# Reading the interface between a minibinder and a TetR family regulator

The target is a transcriptional regulator of the TetR family. Its binding site is mostly helical and mixes nonpolar side chains with polar and charged ones.

Target sequence: MDDRNTKNGARSVLTEAESRAPRADATRNRDQLLAVATRVFASGDTEPSMRAIAREAGVGIATLYRHFPTRESLVDAVYRSQVVRLTTGARELLDQLPPAVAMRRWMDLFGDWIATKNGMLDTLLAMIETGEIAHDQTRIELLAAITTILDAGRAVDDLRRDVTAEDIAASLVGIFTVAPKPQREALASRLLDLLMDGLRPPVRR

Starting minibinder, 79 residues: SEERKDYVDRILNATLQALQEAARRAGGDQAAWRRALSEVYFDFLLQFSNLPEVLREGEEAGNPFFFEVKRLFEEALRR

Predicted structure:
């Protein structure tokens, strides 16, 4: 056992250990609630209640509100975590996969993001109305992520050079407008596969 | 329902306000105006994947915000 804990610093060691342990446990519990909330938002046709989210997470409603004092704070946390997942996911996929494969897998992350947002549209609208979420933030970060993969694919002749990130983003929005529940519909997957066929370099004769 | 009607009204109003601000900031340059409107519309499509349904519902209901949005885009496309 560590001598520092028992001796001089009983007050000091306990204070440090106590401050780190409660924060680490609270962060882990918050992240678990956030992951459950994200899944619940993604899975339904209507925006779920805070009670429904607490029930799915196996916690009391008071515990949920302790971590997320308002519905808006929970939605904000989900929204921001999904944007981070999209942006960091592009680089992570490129670290593991050829660019065309990375692009196709990134499109699955985009579909997950769409499904999640579809479950929180009422609260998201309120936050846009008050300025808590800027309407242009996601577009900017989305285009940057697509550009990262597209540039990598062009450098190794794995993706065509005459299609812009804007073309790809517009195509994805079109696909998910007609197939808005990508986790439950094969149509989205088929349309994404067709889009990827169109993104490969043209065949030369 | 009244809740659905309020939702449609609010999304169309938020969209219209953002479009009007973008048009104002772009000034009189027609190309810049088209780009600004298109970017805002795309932002709202990204945020609200149901925006096309909302626009259709607004048209069918005679929603005044819908017709202002339509007018802005008709003017942008005339040239």
């Amino acid at each position: 056992m560590d001598d520092r804990n028992t001796k001089n610093g009983a007050r000091s060691v306990l204070t440090e250990a106590e401050s780190r342990a409660p924060r680490a446990d609270a962060t882990r519990n918050r992240d678990q609630l956030l992951a459950v909330a994200t899944r619940v938002f993604a899975s339904g046709d209507t925006e779920p209640s805070m009670r429904a989210i607490a029930r799915e997470a196996g916690v009391g409603i008071a515990t949920l509100y302790r971590h997320f004092p308002t519905r808006e704070s929970l939605v904000d946390a989900v929204y921001r975590s999904q944007v981070v997942r999209l942006t960091t996911g592009a680089r992570e996929l490129l670290d593991q996969l050829p660019p065309a494969v990375a692009m196709r897998r990134w499109m699955d992350l985009f579909g997950d993001w769409i499904a999640t947002k579809n479950g929180m549209l009422d609260t998201l609208l309120a936050m846009i109305e008050t300025g808590e979420i800027a309407h242009d933030q996601t577009r900017i970060e989305l285009l940057a992520a697509i550009t990262t993969i597209l540039d990598a694919g062009r450098a190794v002749d794995d993706l065509r050079r005459d299609v812009t990130a804007e073309d790809i983003a517009a195509s994805l929005v079109g696909i998910f407008t007609v197939a808005p529940k990508p986790q439950r519909e094969a149509l989205a997957s088929r349309l994404l596969d067709l889009l990827m066929d169109g993104l490969r370099p043209p065949v030369r004769r | 329902s009244e809740e659905r009607k309020d939702y449609v009204d609010r999304i169309l109003n938020a969209t219209l306000q953002a479009l009007q601000e973008a048009a104002r900031r772009a000034g009189g340059d027609q190309a810049a105006w088209r780009r600004a409107l298109s970017e805002v519309y795309f932002d709202f499509l990204l945020q609200f994947s149901n925006l096309p349904e909302v626009l259709r519902e607004g048209e069918e209901a005679g929603n005044p915000f819908f017709f202002e949005v339509k007018r802005l885009f008709e003017e942008a496309l005339r040239r």

The binder's first helix lies against target Leu125 and Glu129, while its second helix and the following loop cover a surface that includes target Ile128, His135, Arg139 and Val173. All structures here are computed models, and all binding outcomes are predictions drawn from them rather than measurements. Each mutant is made from, and compared with, the best design so far, called the template.

## L45F and Q47W

If a mutant carrying L45F and Q47W were built, would it outbind the template? Probably not; they are predicted to be about even.

Both positions are in the binder's second helix. Phe45 keeps leucine's contact with target Val173 and adds Phe176. Trp47 gives up glutamine's hydrogen bond to target Tyr79, makes one to the His135 backbone, and reaches Leu124 and Ile133. The added contacts bring no net benefit, and neither substitution is kept.

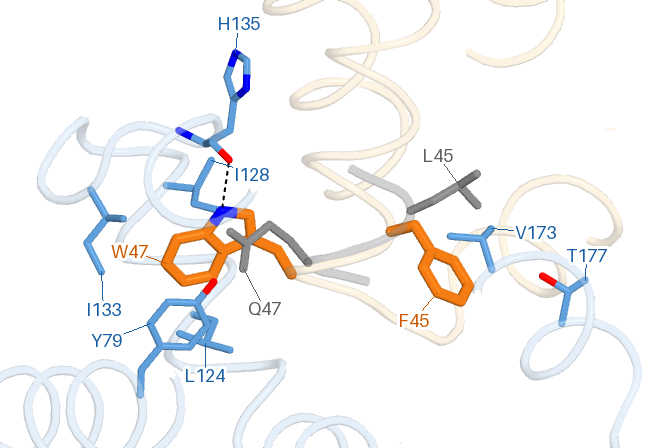
L45F and Q47W near target Tyr79, Ile128, His135 and Val173, with old side chains gray, new ones orange and target residues blue. These views use one predicted model apiece and draw its polar contacts as dashes; the discussion ignores those that don't recur across predictions.

## Q47L

Does Q47L make the binder less sticky toward the target? No, it is predicted to become far stickier.

Binder Gln47 hydrogen-bonds to target Tyr79 and touches Ile128. Leucine rests against Tyr79 and His135, and its backbone bonds to target Lys117. Binder Ser49 also switches its hydrogen bond from target Asn118 to Lys117. A compact nonpolar side chain may suit these ring-shaped neighbors better than an amide, which is costly to pull out of water. This mutant becomes the template.

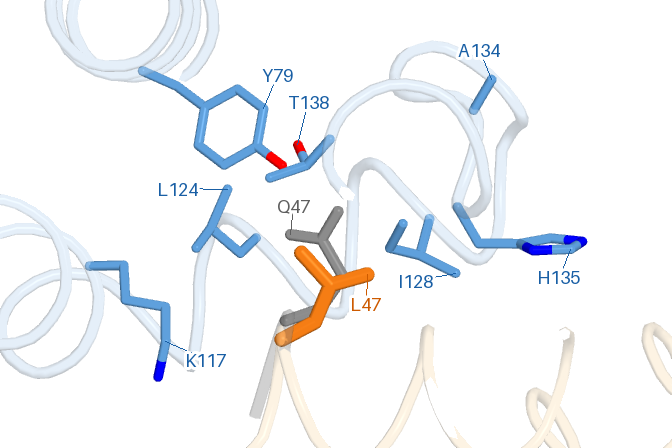
Q47L among target Tyr79, Lys117, Ile128 and His135.

## S49N

How does S49N look for binding? Unremarkable, with predicted binding about the same.

In the binder's loop, Ser49 hydrogen-bonds to target Lys117, whereas asparagine bonds to the backbone of target Phe176. One polar link seems to be worth about as much as the other, and serine stays.

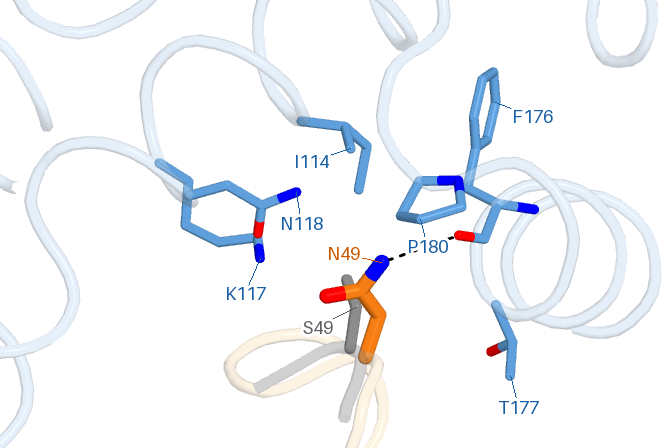
S49N with target Lys117, Asn118 and Phe176.

## L45Q

Would an L45Q mutant beat the template? Probably not; the models put them roughly level.

Leucine and glutamine both lean on target Val173, and binder Ser49 gains a hydrogen bond to target Asn118. Position 45 apparently tolerates a neutral polar side chain. The template is unchanged.

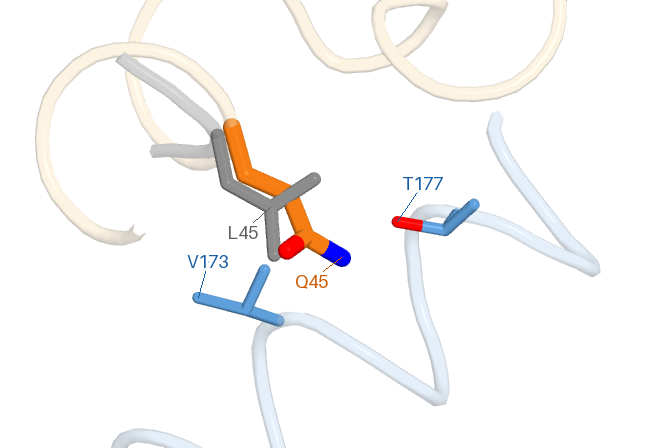
L45Q beside target Val173 and Thr177.

## R10K

With R10K, does the binder lose some of its grip? Yes, its predicted grip is far weaker.

Arg10, in the binder's first helix, lies against target Leu125 and forms a salt bridge with Glu129. The lysine mutant cannot be placed reliably on the target, so its contacts are unknown. Since lysine keeps the positive charge, arginine's longer reach and broad hydrogen-bonding tip may be what matters. Arginine stays.

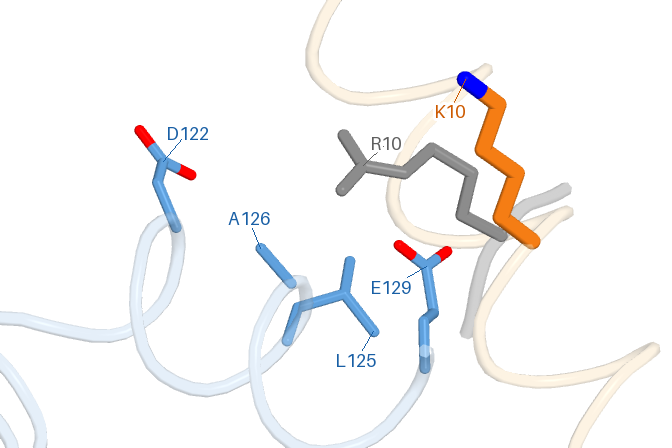
R10K, with the mutant laid onto the template's pose, near target Leu125 and Glu129.

## L46I

What is the outlook for L46I? Neutral, with little change in expected binding.

From the binder's second helix, Leu46 meets target Phe110, Trp113, Thr138, Leu142 and Val173. Isoleucine loses Phe110 and Val173 but adds Arg139 and a backbone hydrogen bond to Lys117, while binder Leu47 leaves target Tyr79. This largely nonpolar patch seems to accept either shape. Leucine is retained.

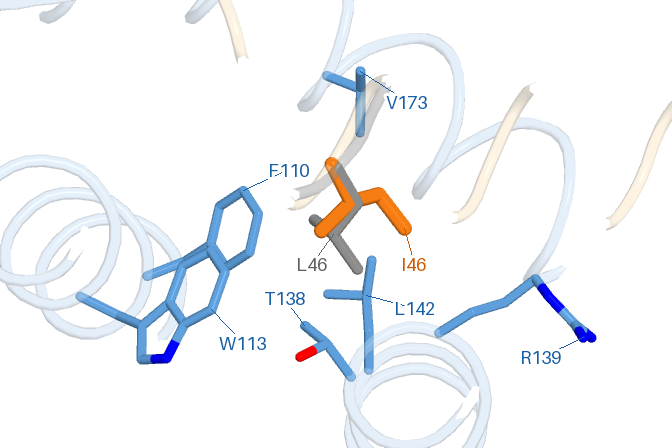
L46I among target Phe110, Trp113, Arg139 and Leu142.

## A14V and L37A

Would a mutant combining A14V and L37A bind better than the template? Most likely yes, according to the prediction.

In the binder's first helix, Ala14 only grazes target Leu125, whereas valine sits against Leu125, Ile128 and Glu129. Position 37, in the second helix, has no lasting target contact with either side chain. Binder Leu47 loses its contact with target Tyr79. Fuller packing by valine is a plausible explanation, but neither substitution is tested alone, so the gain belongs to the pair. Both enter the template.

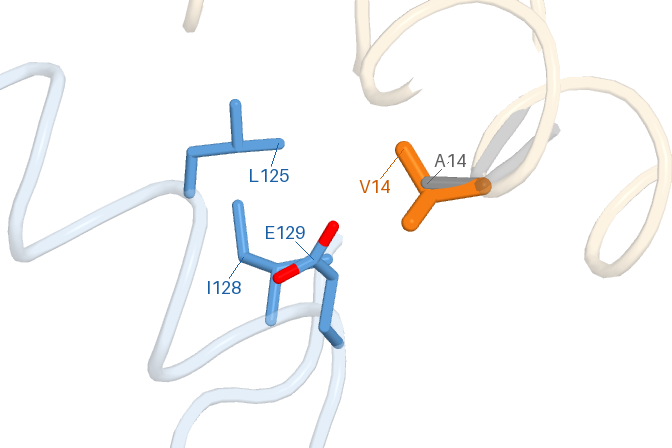
A14V facing target Leu125, Ile128 and Glu129.

## F44N

Does F44N leave the binder less sticky? Yes, it is predicted to hold less well.

Phe44, in the binder's second helix, lies across target Ile128 and His135. Asparagine replaces that packing with a hydrogen bond to His135, while binder Asp43 loses its own bond to that histidine. Other contacts shift in both directions, but the polar replacement appears to be a poor trade. It is not kept.

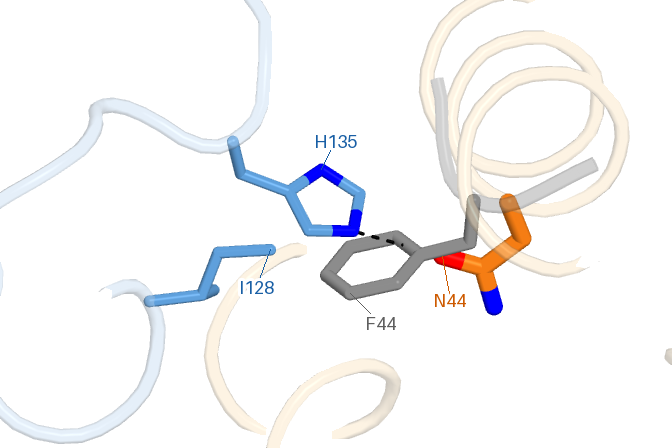
F44N next to target Ile128 and His135.

## D43Q

How does D43Q look for binding? Very poor; predicted binding deteriorates sharply.

Asp43, in the binder's second helix, hydrogen-bonds to target His135, touches Asp136 and forms a salt bridge with Arg139. The longer, uncharged glutamine keeps only the Asp136 contact, and binder Ala18, Phe42 and Phe44 also lose packing. The short carboxylate probably helps seat this whole region, and it stays.

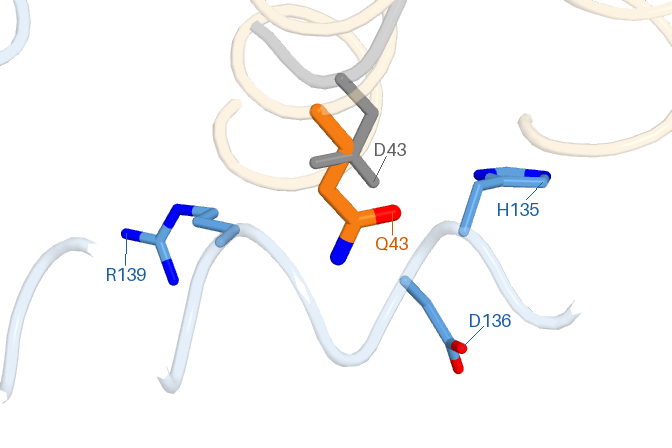
D43Q with target His135, Asp136 and Arg139.

## E39Y

Supposing E39Y were made, would it surpass the template? Probably not; computed binding is about equal.

Glu39, a helical turn from Asp43 in the binder, also forms a salt bridge with target Arg139. Tyrosine gives up the charge pairing but still lies against Arg139 and hydrogen-bonds to target Glu166, which may compensate. The template keeps glutamate.

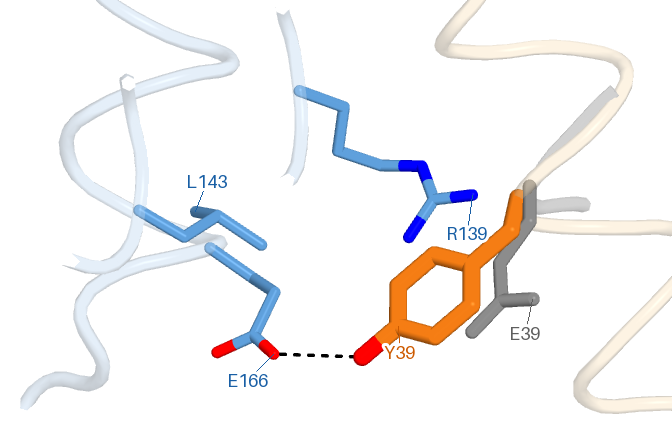
E39Y near target Arg139 and Glu166.

## L45R

Does L45R loosen the binder's hold? Yes, the predicted hold is much weaker.

Binder Leu45 contacts target Val173. With arginine, the binder adopts a different pose, in which the new side chain merely brushes target Ile128, Glu129 and His135. Because glutamine is tolerated here, the likely trouble is arginine's charge or length rather than polarity alone. The mutant is set aside.

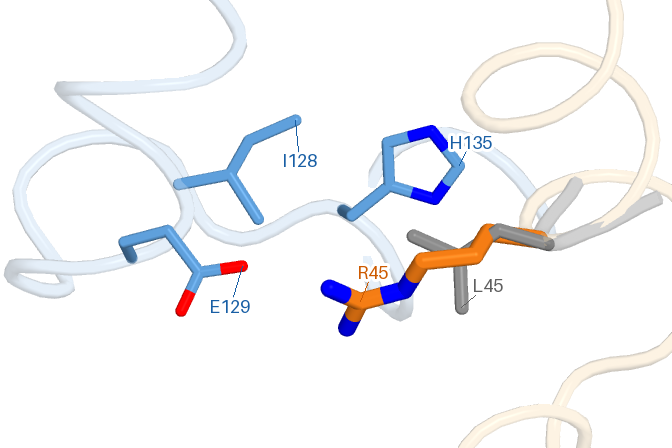
L45R, with the template laid onto the new pose, near target Ile128, Glu129 and His135.

## F44I

What does F44I mean for binding? Very little, as predicted binding holds about steady.

Isoleucine loses phenylalanine's contact with target Ile128 and only skims His135, and binder Leu47 also parts from that histidine. The contacts do not explain why these losses cost so little. Phenylalanine remains in the template.

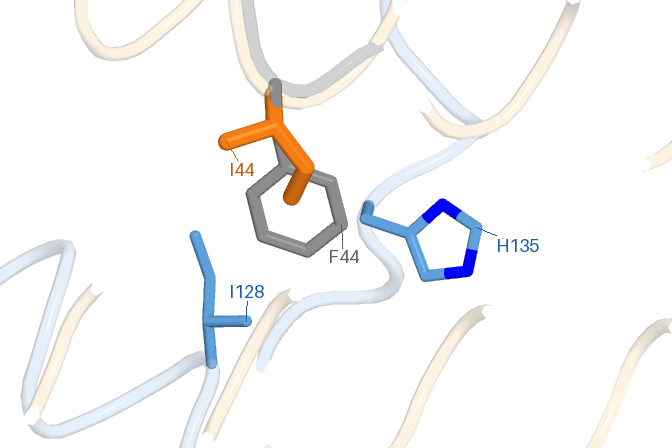
F44I beside target Ile128 and His135.

## V14Y

Would a V14Y mutant outdo the template? Probably not; it is predicted to fall far short.

Tyrosine keeps valine's contacts with target Ile128 and Glu129 and hydrogen-bonds to the Ile128 backbone, but it loses Leu125. Packing also rearranges along the binder's second helix, where, despite some gains, Phe42 leaves target Leu142 and Phe44 leaves target Ile128. The ring may be too bulky to fit without disturbing the interface. Valine stays.

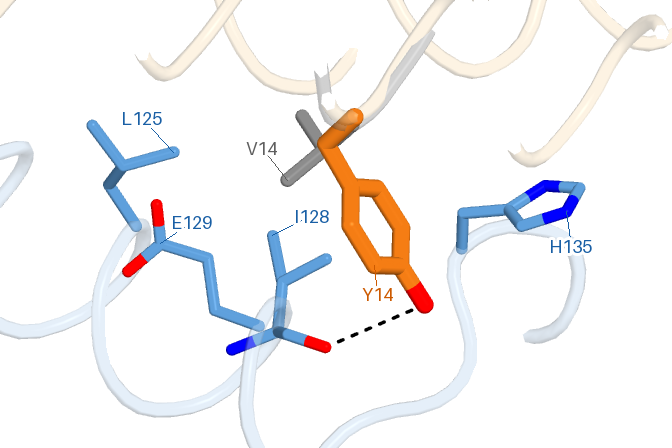
V14Y with target Leu125, Ile128, Glu129 and His135.

## I11L

Is the binder less sticky with I11L? No, it is expected to be stickier.

Both side chains reach from the binder's first helix to target Leu125. The differences appear elsewhere: binder Leu47 gains target Tyr79 and Leu124, and binder Phe48 also gains Leu124. Moving the side chain's branch away from the backbone may let these residues settle more closely. I11L joins the template.

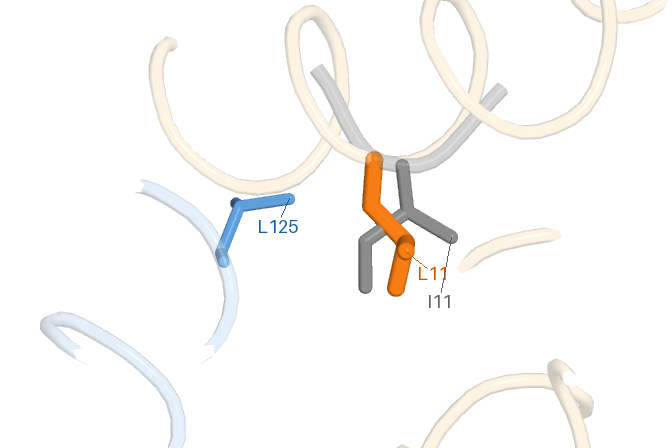
I11L against target Leu125.

## F44S

How does binding fare with F44S? Poorly; it is predicted to weaken.

Like asparagine, serine exchanges packing against target Ile128 and His135 for a hydrogen bond to His135, and binder Asp43 again loses its bond there. Binder Val14 also leaves target Ile128, and binder Leu47 leaves target Tyr79. Isoleucine sheds packing too but spares the Asp43 bond, so the polar replacements may do their harm by competing for the histidine. F44S is not kept.

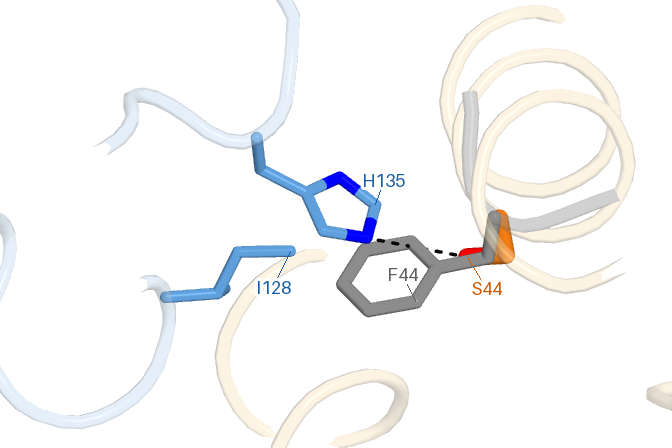
F44S near target Ile128 and His135.

## The best design and what the predictions favor

The best design carries I11L, A14V, L37A and Q47L. It is predicted to bind far better than the starting design, and its interface is modeled with confidence.

Final sequence: SEERKDYVDRLLNVTLQALQEAARRAGGDQAAWRRAASEVYFDFLLLFSNLPEVLREGEEAGNPFFFEVKRLFEEALRR

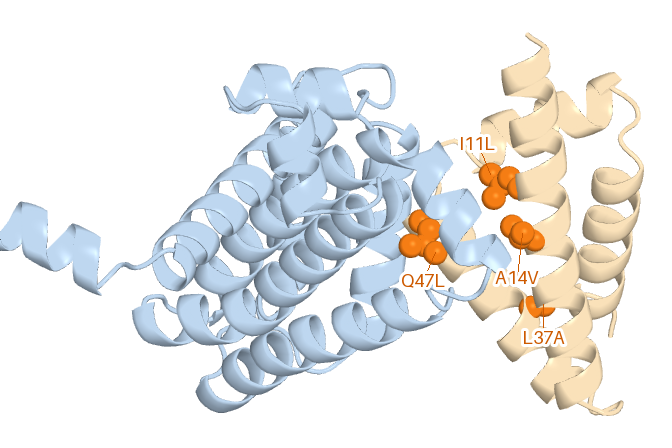
The whole final complex, with the target pale blue, the binder pale orange and the side chains that differ from the start as orange spheres.

On the binder's first helix, the predictions favor Arg10 paired with target Glu129, Leu11 against target Leu125, and a modest nonpolar side chain at position 14, although valine's advantage over alanine is seen only together with L37A.

On the second helix, they favor Asp43 engaging target His135 and Arg139, a nonpolar phenylalanine or isoleucine at position 44, and leucine at position 47 beside target Tyr79. Binder Phe42 and Phe48 supply further nonpolar packing but are not varied. There is some freedom elsewhere in the binder: glutamate or tyrosine at position 39, leucine or glutamine at 45, leucine or isoleucine at 46, and serine or asparagine at 49.

The predictions argue against lysine at binder position 10, tyrosine at 14, glutamine at 43, small polar residues at 44 and arginine at 45. Overall, they favor well-fitted nonpolar side chains around the salt bridges of binder Arg10 and Asp43, and they give no dependable reward for extra bulk or a new hydrogen bond alone.